# Minibinder substitutions against a carboxypeptidase-like regulatory domain

The target is a carboxypeptidase-like regulatory domain-containing protein from a Chitinophagaceae bacterium.

Target sequence: MRKFVLITGLLLSGYIVHAQTYYAVMVLDAKDGSPITGATIKIKSTGVILVTSQSGNAVVQASPTDSLHIQSKGYKDREISLVNQSQAISIVMVSAPKIVASKPKKKKH

Starting minibinder: SLKQLKNIIKSFPKSERKALEKLFDKALKEIEKDPDKKKLKKRFKKILKNFKGFSPKARFFAKFILDMLLEMASQ

A model of the two together, with the target as the first chain:
């Protein structure tokens, strides 16, 4: 039983791990196209985190089967699959709704 | 690093690779000639204008290269 699980896990995990490449990632504001400085880019398979430069740029080393999770203060989180992506990616971020929860509308007694 | 940027250039169609390599080399030469950041920004804007006839991805990556080189030059 343990040997079957180990063999299955090796087949699934070992198939893709060696194919890594570099991606040029630029993170931009959806409204005006300005660069987003300090955005975090998390490589989903490894948990490695990169941070965008003042120009909104990062070079990401990842497998072409991976996904990136992009976060920045004031923006909705975004997840991007690298499958079928070019090695030059612009990621456009939409501002998070700022009226949510900043004002408790509860006038309860 | 600079090597990683050159690697990404190879992912572009052959018709655009030569132009991106020339842009990269020209940008480095401009930095060596005069590293003043204000003048470099102006010259890089001119270099980028010459990419208006290329694909959107090539123009995007040209800007990416120039921004990265400018940030490195500001040390």
């Amino acid at each position: 039983m343990r040997k079957f699980v180990l063999i299955t896990g090796l087949l699934l995990s070992g198939y893709i791990v060696h194919a890594q490449t570099y991606y040029a990632v630029m993170v931009l504001d959806a409204k005006d196209g300005s660069p987003i400085t300090g955005a975090t880019i998390k490589i989903k398979s490894t948990g490695v985190i990169l941070v965008t430069s003042q120009s909104g740029n990062a070079v990401v080393q990842a497998s072409p089967t991976d996904s990136l999770h992009i976060q920045s203060k004031g923006y909705k989180d975004r997840e991007i699959s690298l499958v079928n992506q070019s090695q030059a990616i612009s990621i456009v971020m939409v501002s998070a709704p700022k009226i949510v929860a900043s004002k408790p509308k509860k006038k309860k007694h | 690093s600079l090597k990683q940027l050159k690697n990404i250039i190879k992912s572009f169609p052959k018709s655009e690779r030569k132009a991106l390599e020339k842009l990269f080399d020209k940008a480095l030469k401009e930095i060596e000639k005069d590293p003043d950041k204000k003048k470099l920004k102006k010259r890089f804007k001119k270099i980028l204008k010459n990419f208006k006839g290329f694909s959107p991805k090539a123009r995007f990556f040209a800007k990416f290269i120039l921004d990265m080189l400018l940030e490195m030059a500001s040390q």

All structures and outcomes here are computed predictions, and none reflects a measured affinity.

## F60N+F64L

With F60N+F64L, the binder is predicted to bind far more weakly than its parent, the starting sequence. Both phenylalanines sit on helix 4: F60 covers target M26, A88, I89 and S90, while F64 covers target A24, V25, M26, N57 and V59. The new design cannot be placed reliably on the target. A polar asparagine and a smaller leucine probably cover these largely nonpolar strands poorly, though their effects cannot be separated.

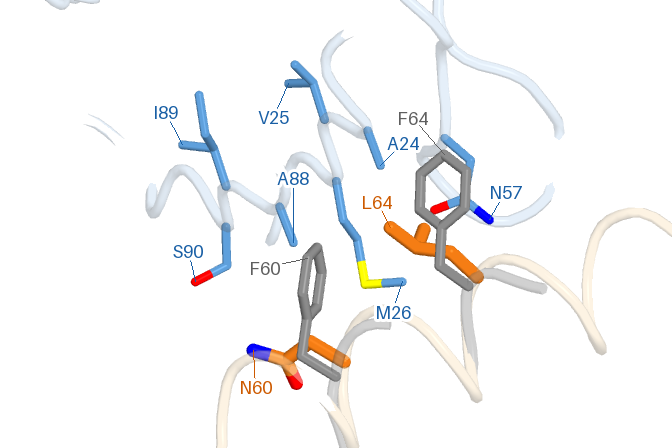
F60N+F64L overlaid on the parent's pose near target A24, M26, N57 and I89, with old side chains gray, new ones orange and target residues blue. Dashes in these pictures mark polar contacts in a single prediction; the discussion ignores those that don't recur across predictions.

## S1M+F61M

S1M+F61M is predicted to tighten binding. At the binder's N-terminus, serine has no lasting contact, whereas methionine reaches target V59. On helix 4, M61 keeps the phenylalanine's contact with target A24 but gives up A88, whose backbone now accepts a hydrogen bond from binder K57. The gain could come from added nonpolar packing, a more adaptable side chain at 61, or both. This design becomes the parent.

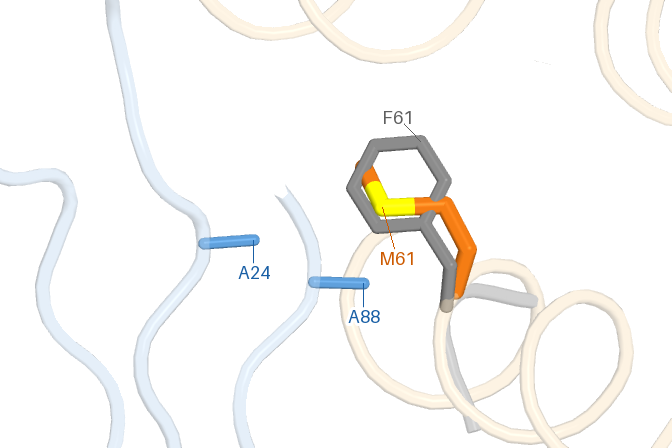
F61M beside target A24 and A88.

## Q4Y+F12Y

Predicted binding is essentially unchanged by Q4Y+F12Y. On helix 1, tyrosine meets target Y22 and V59 as Q4 does, and loop residue 12 only grazes target A88 with either ring. Binder D67 gains a hydrogen bond to target N57, but binder K57 loses its backbone bond, and binder S11 and M68 lose contact with target Q87 and N57, respectively. These shifts may cancel, and the parent is retained.

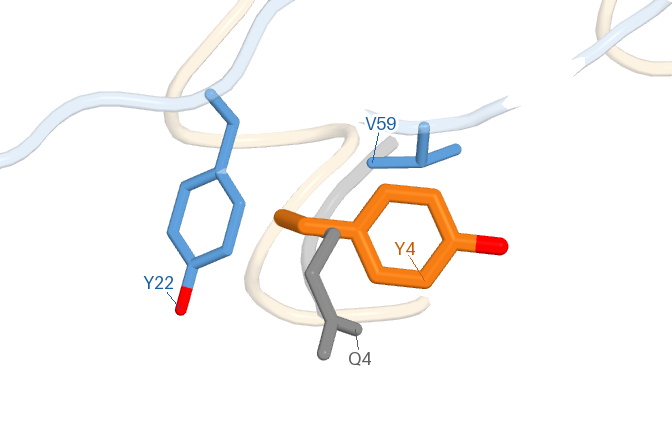
Q4Y beside target Y22 and V59.

## F60H+E71Y

Much weaker binding is predicted for F60H+E71Y, and no dependable complex emerges. Histidine puts a polar ring where F60 lies against target M26 and I89. Near the end of helix 4, tyrosine replaces a carboxylate that hydrogen-bonds to target S53 and S55, including the S55 backbone, an arrangement a single hydroxyl is unlikely to reproduce. Either substitution could be responsible, and neither is kept.

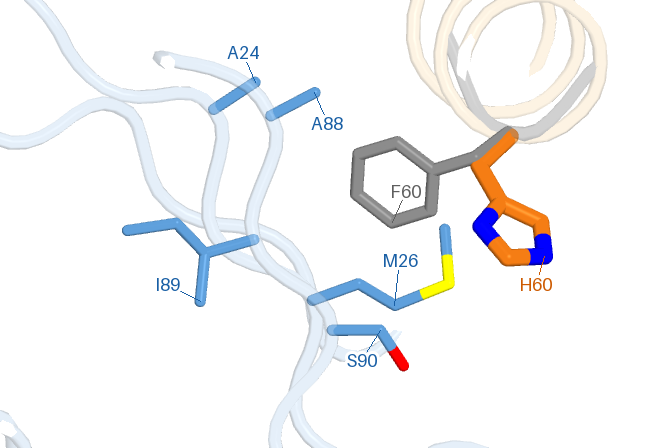
F60H overlaid on the parent's pose near target M26, A88, I89 and S90.

## M1Q+K57E

The M1Q+K57E design is expected to bind more weakly and is set aside. Glutamine lets go of target V59. Glutamate cannot donate the lysine's hydrogen bond to the target A88 backbone, and it only brushes S86 and A88. Binder I8 and S11 also lose target Q87. Each substitution removes a contact that appeared with S1M+F61M, so both may contribute.

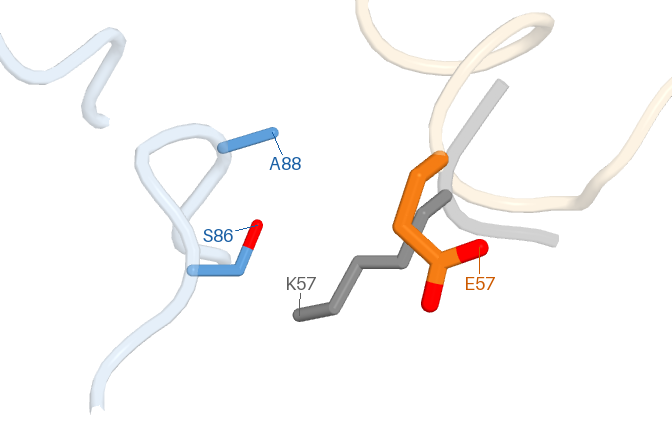
K57E beside target S86 and A88.

## Q4G+F60Y

Q4G+F60Y sharply weakens predicted binding, leaving the binding mode unresolved and the parent in place. Glycine removes the side chain that rests on target Y22 and V59, and it tends to destabilize helices. Tyrosine keeps the ring at 60 but adds a hydroxyl that may be hard to accommodate near target M26 and I89.

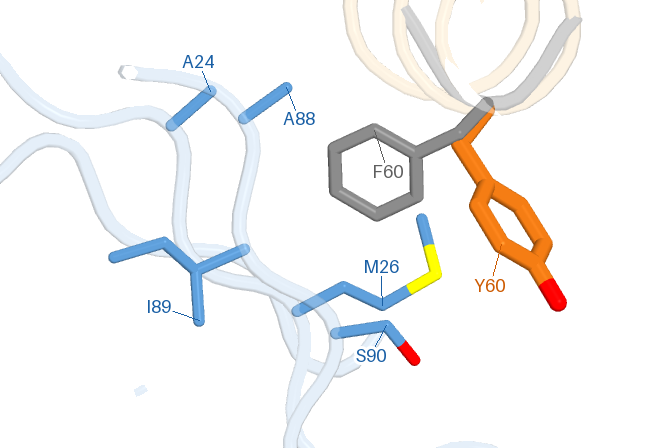
F60Y overlaid on the parent's pose near target M26, A88, I89 and S90.

## F64L+E71Q

The binder is predicted to bind far more weakly with F64L+E71Q, which is discarded. No reliable pose is available to inspect. Leucine lacks the broad face that F64 lays across target A24, V25, N57 and V59. Glutamine has glutamate's length but is neutral, and should be a poorer acceptor for target S53 and S55. F64L has now appeared in two large losses, although never alone.

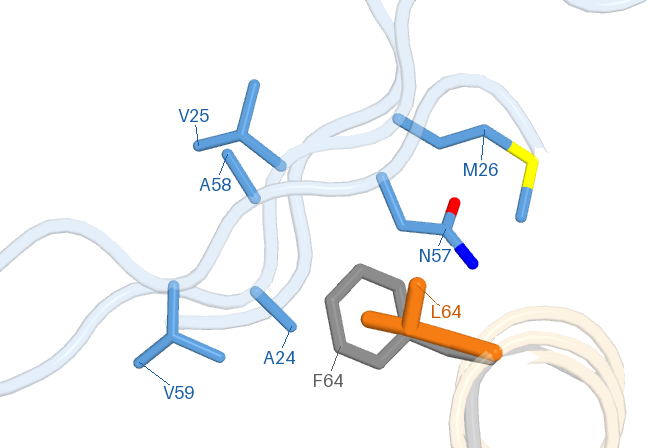
F64L overlaid on the parent's pose near target A24, V25, N57 and V59.

## F54Y+M68S

For F54Y+M68S, the prediction is tighter binding. Loop residue 54 has no persistent target contact as either phenylalanine or tyrosine, and shortening M68 on helix 4 removes its packing against target N57. The contacts do not explain the gain, but they do suggest that the methionine is dispensable. Both substitutions pass into the new parent.

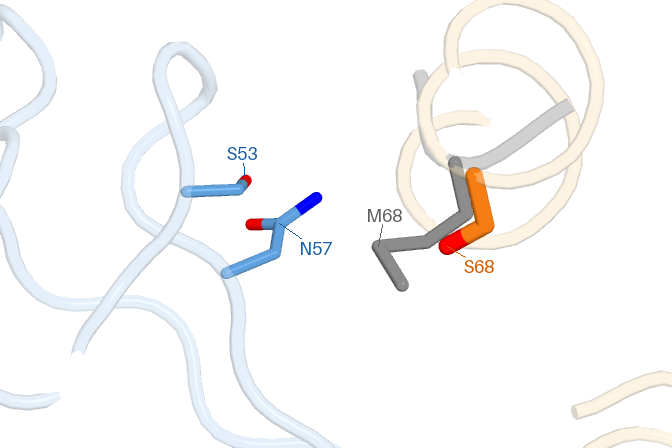
M68S beside target S53 and N57.

## K57R+E71G

K57R+E71G brings a large drop in predicted binding and is not carried forward. Arginine preserves the charge but only skims target S86 and A88, where lysine rests against S86. Glycine abolishes the hydrogen bonds from position 71 to target S53 and S55. Binder F60 also loses target S90, and a new hydrogen bond between binder N7 and target T21 does not compensate. Losing the glutamate is a likely cause, though arginine may share in the effect.

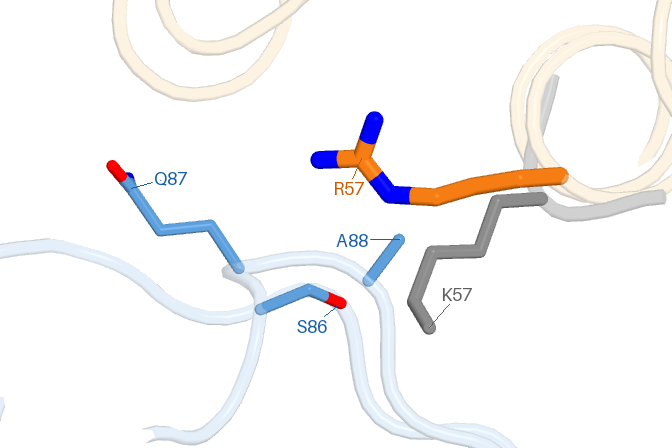
K57R beside target S86, Q87 and A88.

## N7D+F60M

N7D+F60M is predicted to bind more tightly and becomes the parent. On helix 1, aspartate lies against target Y22 just as asparagine does. M60 keeps target M26, A88 and I89 while releasing S90. Around it, binder F12 now packs against target A88, and binder K63 and F64 against target M26. A flexible, nonpolar methionine may let its neighbors settle closer, but the new charge at 7 could also help.

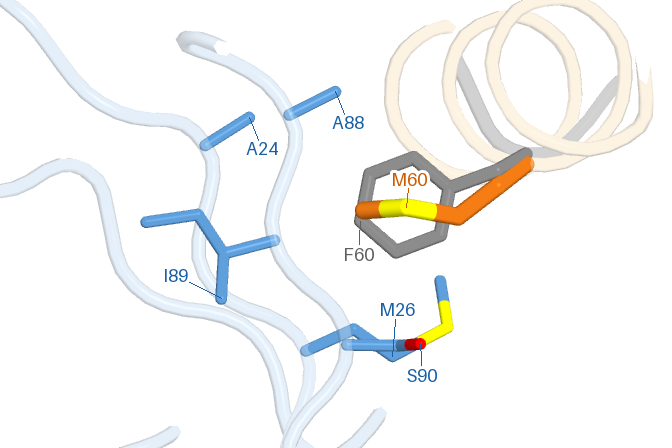
F60M beside target M26, A88, I89 and S90.

## F64H+E71H

Predicted binding becomes much weaker with F64H+E71H, and the binder's placement is uncertain. In the parent, F64 spans target A24 to M26 and N57 to V59. Histidine is aromatic too, but its polar nitrogens probably suit that surface poorly. At 71, it is unlikely to match the carboxylate's reach and hydrogen bonding to target S53 and S55. The parent stands.

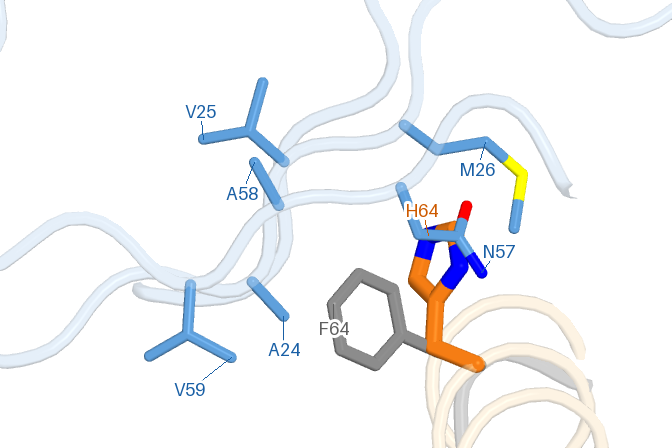
F64H overlaid on the parent's pose near target A24, M26, N57 and V59.

## K3M+L5I

The K3M+L5I design is predicted to bind far more weakly and is dropped, with no trustworthy pose. The parent's contacts offer little explanation: K3 makes no sustained contact, and L5 is only marginally in reach of target V59. Losing a surface charge or introducing a β-branched side chain might disturb helix 1, but that is conjecture.

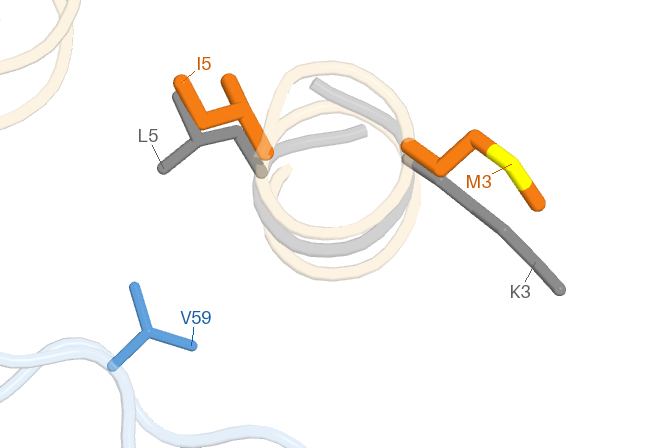
K3M+L5I overlaid on the parent's pose near target V59.

## Q4E+I65T

Q4E+I65T is also expected to weaken binding greatly, and the parent is kept. The complex is too uncertain to show new contacts. Glutamate brings a charge to the spot where Q4 meets target Y22 and V59. I65, on helix 4, has no regular target contact but adjoins F64, so a smaller, polar threonine could undermine the binder's own packing there.

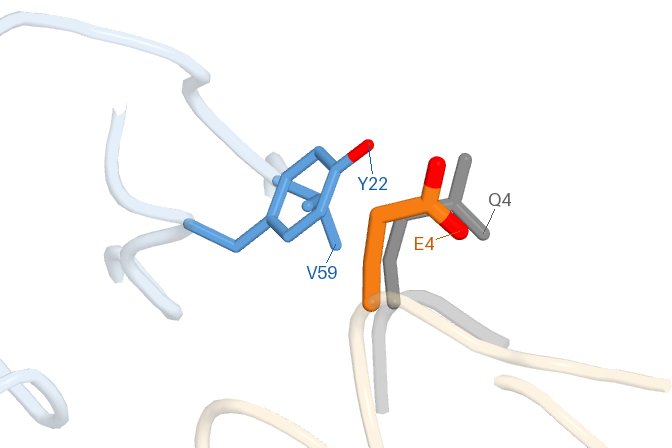
Q4E overlaid on the parent's pose near target Y22 and V59.

## Q4E+D7E

With Q4E+D7E, the binder is predicted to bind about as tightly as the parent, which remains in place. E4 keeps target Y22 and V59, and E7 keeps Y22, so this edge of the interface appears to tolerate modest changes in charge and length. Because Q4E is accommodated here, I65T is the likelier cause of the preceding loss, unless D7E compensates for it.

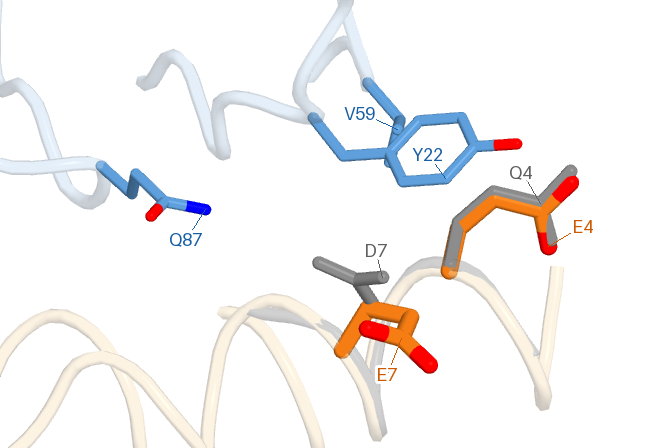
Q4E+D7E beside target Y22, V59 and Q87.

## M61E+D67N

Far weaker binding is the prediction for M61E+D67N, which yields no convincing complex and is not kept. M61 rests on target A24, whose methyl group offers nothing to offset the cost of burying a carboxylate. Replacing D67, which lies against target S55, with a similarly sized asparagine looks milder. M61E is therefore the stronger suspect, on chemical grounds only.

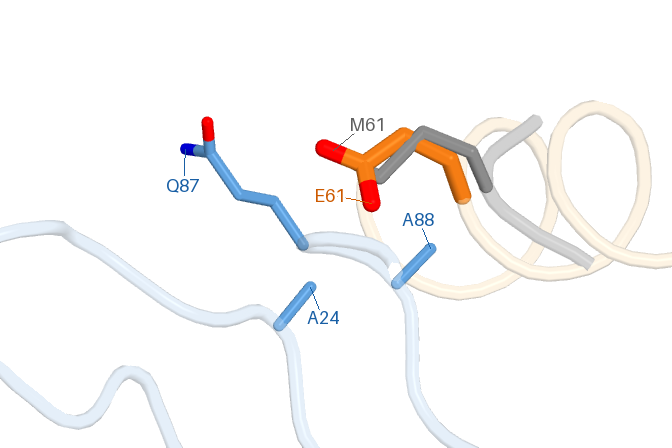
M61E overlaid on the parent's pose near target A24, Q87 and A88.

## D7F+M60L

D7F+M60L is predicted to bind much more weakly, with no well-defined placement, so the parent stays. Phenylalanine introduces a bulky ring beside target Y22, where asparagine, aspartate and glutamate have all been accommodated. Leucine remains nonpolar, but its shorter, branched shape may not follow methionine across target M26, A88 and I89. Either change could account for the loss.

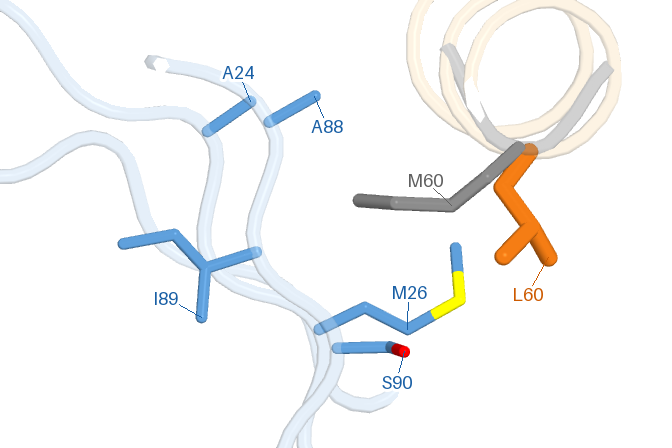
M60L overlaid on the parent's pose near target M26, A88 and I89.

## M1Q+I8M

M1Q+I8M produces a large loss in predicted binding and is not adopted. Q1 again fails to hold target V59. On helix 1, M8 keeps target Y22 and A24 but trades Y23 and Q87 for V59. Binder M60 gains target S90, and M61 gains Q87 and A88, while binder S11, F12 and K63 lose target Q87, A88 and M26, respectively. Isoleucine's compact shape may help seat helix 1, although M1Q occurs in another weakened design and may contribute here too.

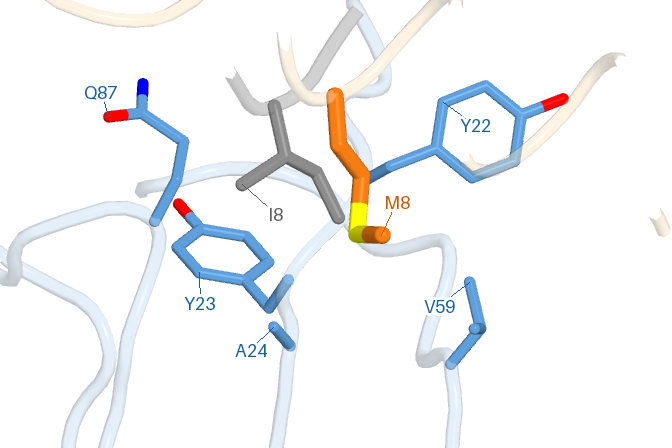
I8M beside target Y22, Y23, A24, V59 and Q87.

## The resulting design

The best design overall combines S1M+N7D+F54Y+F60M+F61M+M68S. It has a confidently modelled interface and is predicted to bind far more tightly than the starting minibinder.

Final sequence: MLKQLKDIIKSFPKSERKALEKLFDKALKEIEKDPDKKKLKKRFKKILKNFKGYSPKARMMAKFILDSLLEMASQ

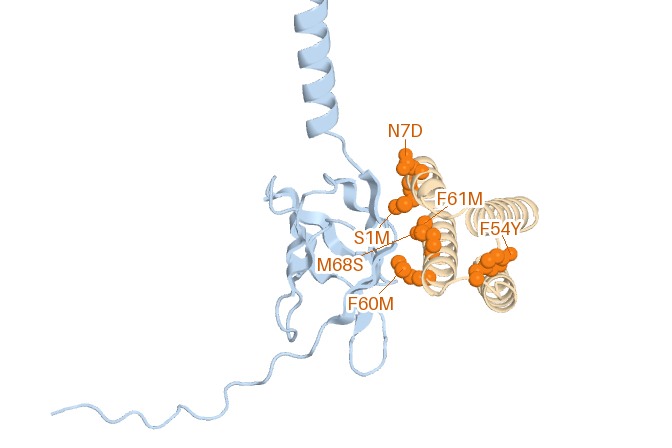
The final complex, with the target pale blue, the binder pale orange and side chains that differ from the start as orange spheres.

## What this target wants from a binder

The predictions favor nonpolar side chains on helix 4 covering the target's strands: F64 across target A24 to M26 and N57 to V59, M60 against target M26, A88 and I89, and M61 on target A24. Phenylalanine is also accommodated at 60 and 61, but the higher-ranked designs carry methionine. On helix 1, they favor I8 against target Y22 to A24 and Q87, with the terminal M1 reaching target V59.

Polar contacts flank this patch. The favored designs keep the E71 carboxylate bonded to target S53 and S55, and K57 near target S86 and the A88 backbone. There is more freedom at binder position 4, which accepts glutamine, glutamate or tyrosine, and at 7, which accepts asparagine, aspartate or glutamate. A small serine suffices at 68.

The predictions argue against replacing F64 or E71, placing polar groups or leucine at 60, or putting a charge at 61. Designs that alter I8 or K57 also fare worse, and K3, L5 and I65 deserve caution despite little or no target contact. Every substitution was evaluated as part of a pair, so these preferences for individual positions remain inferences.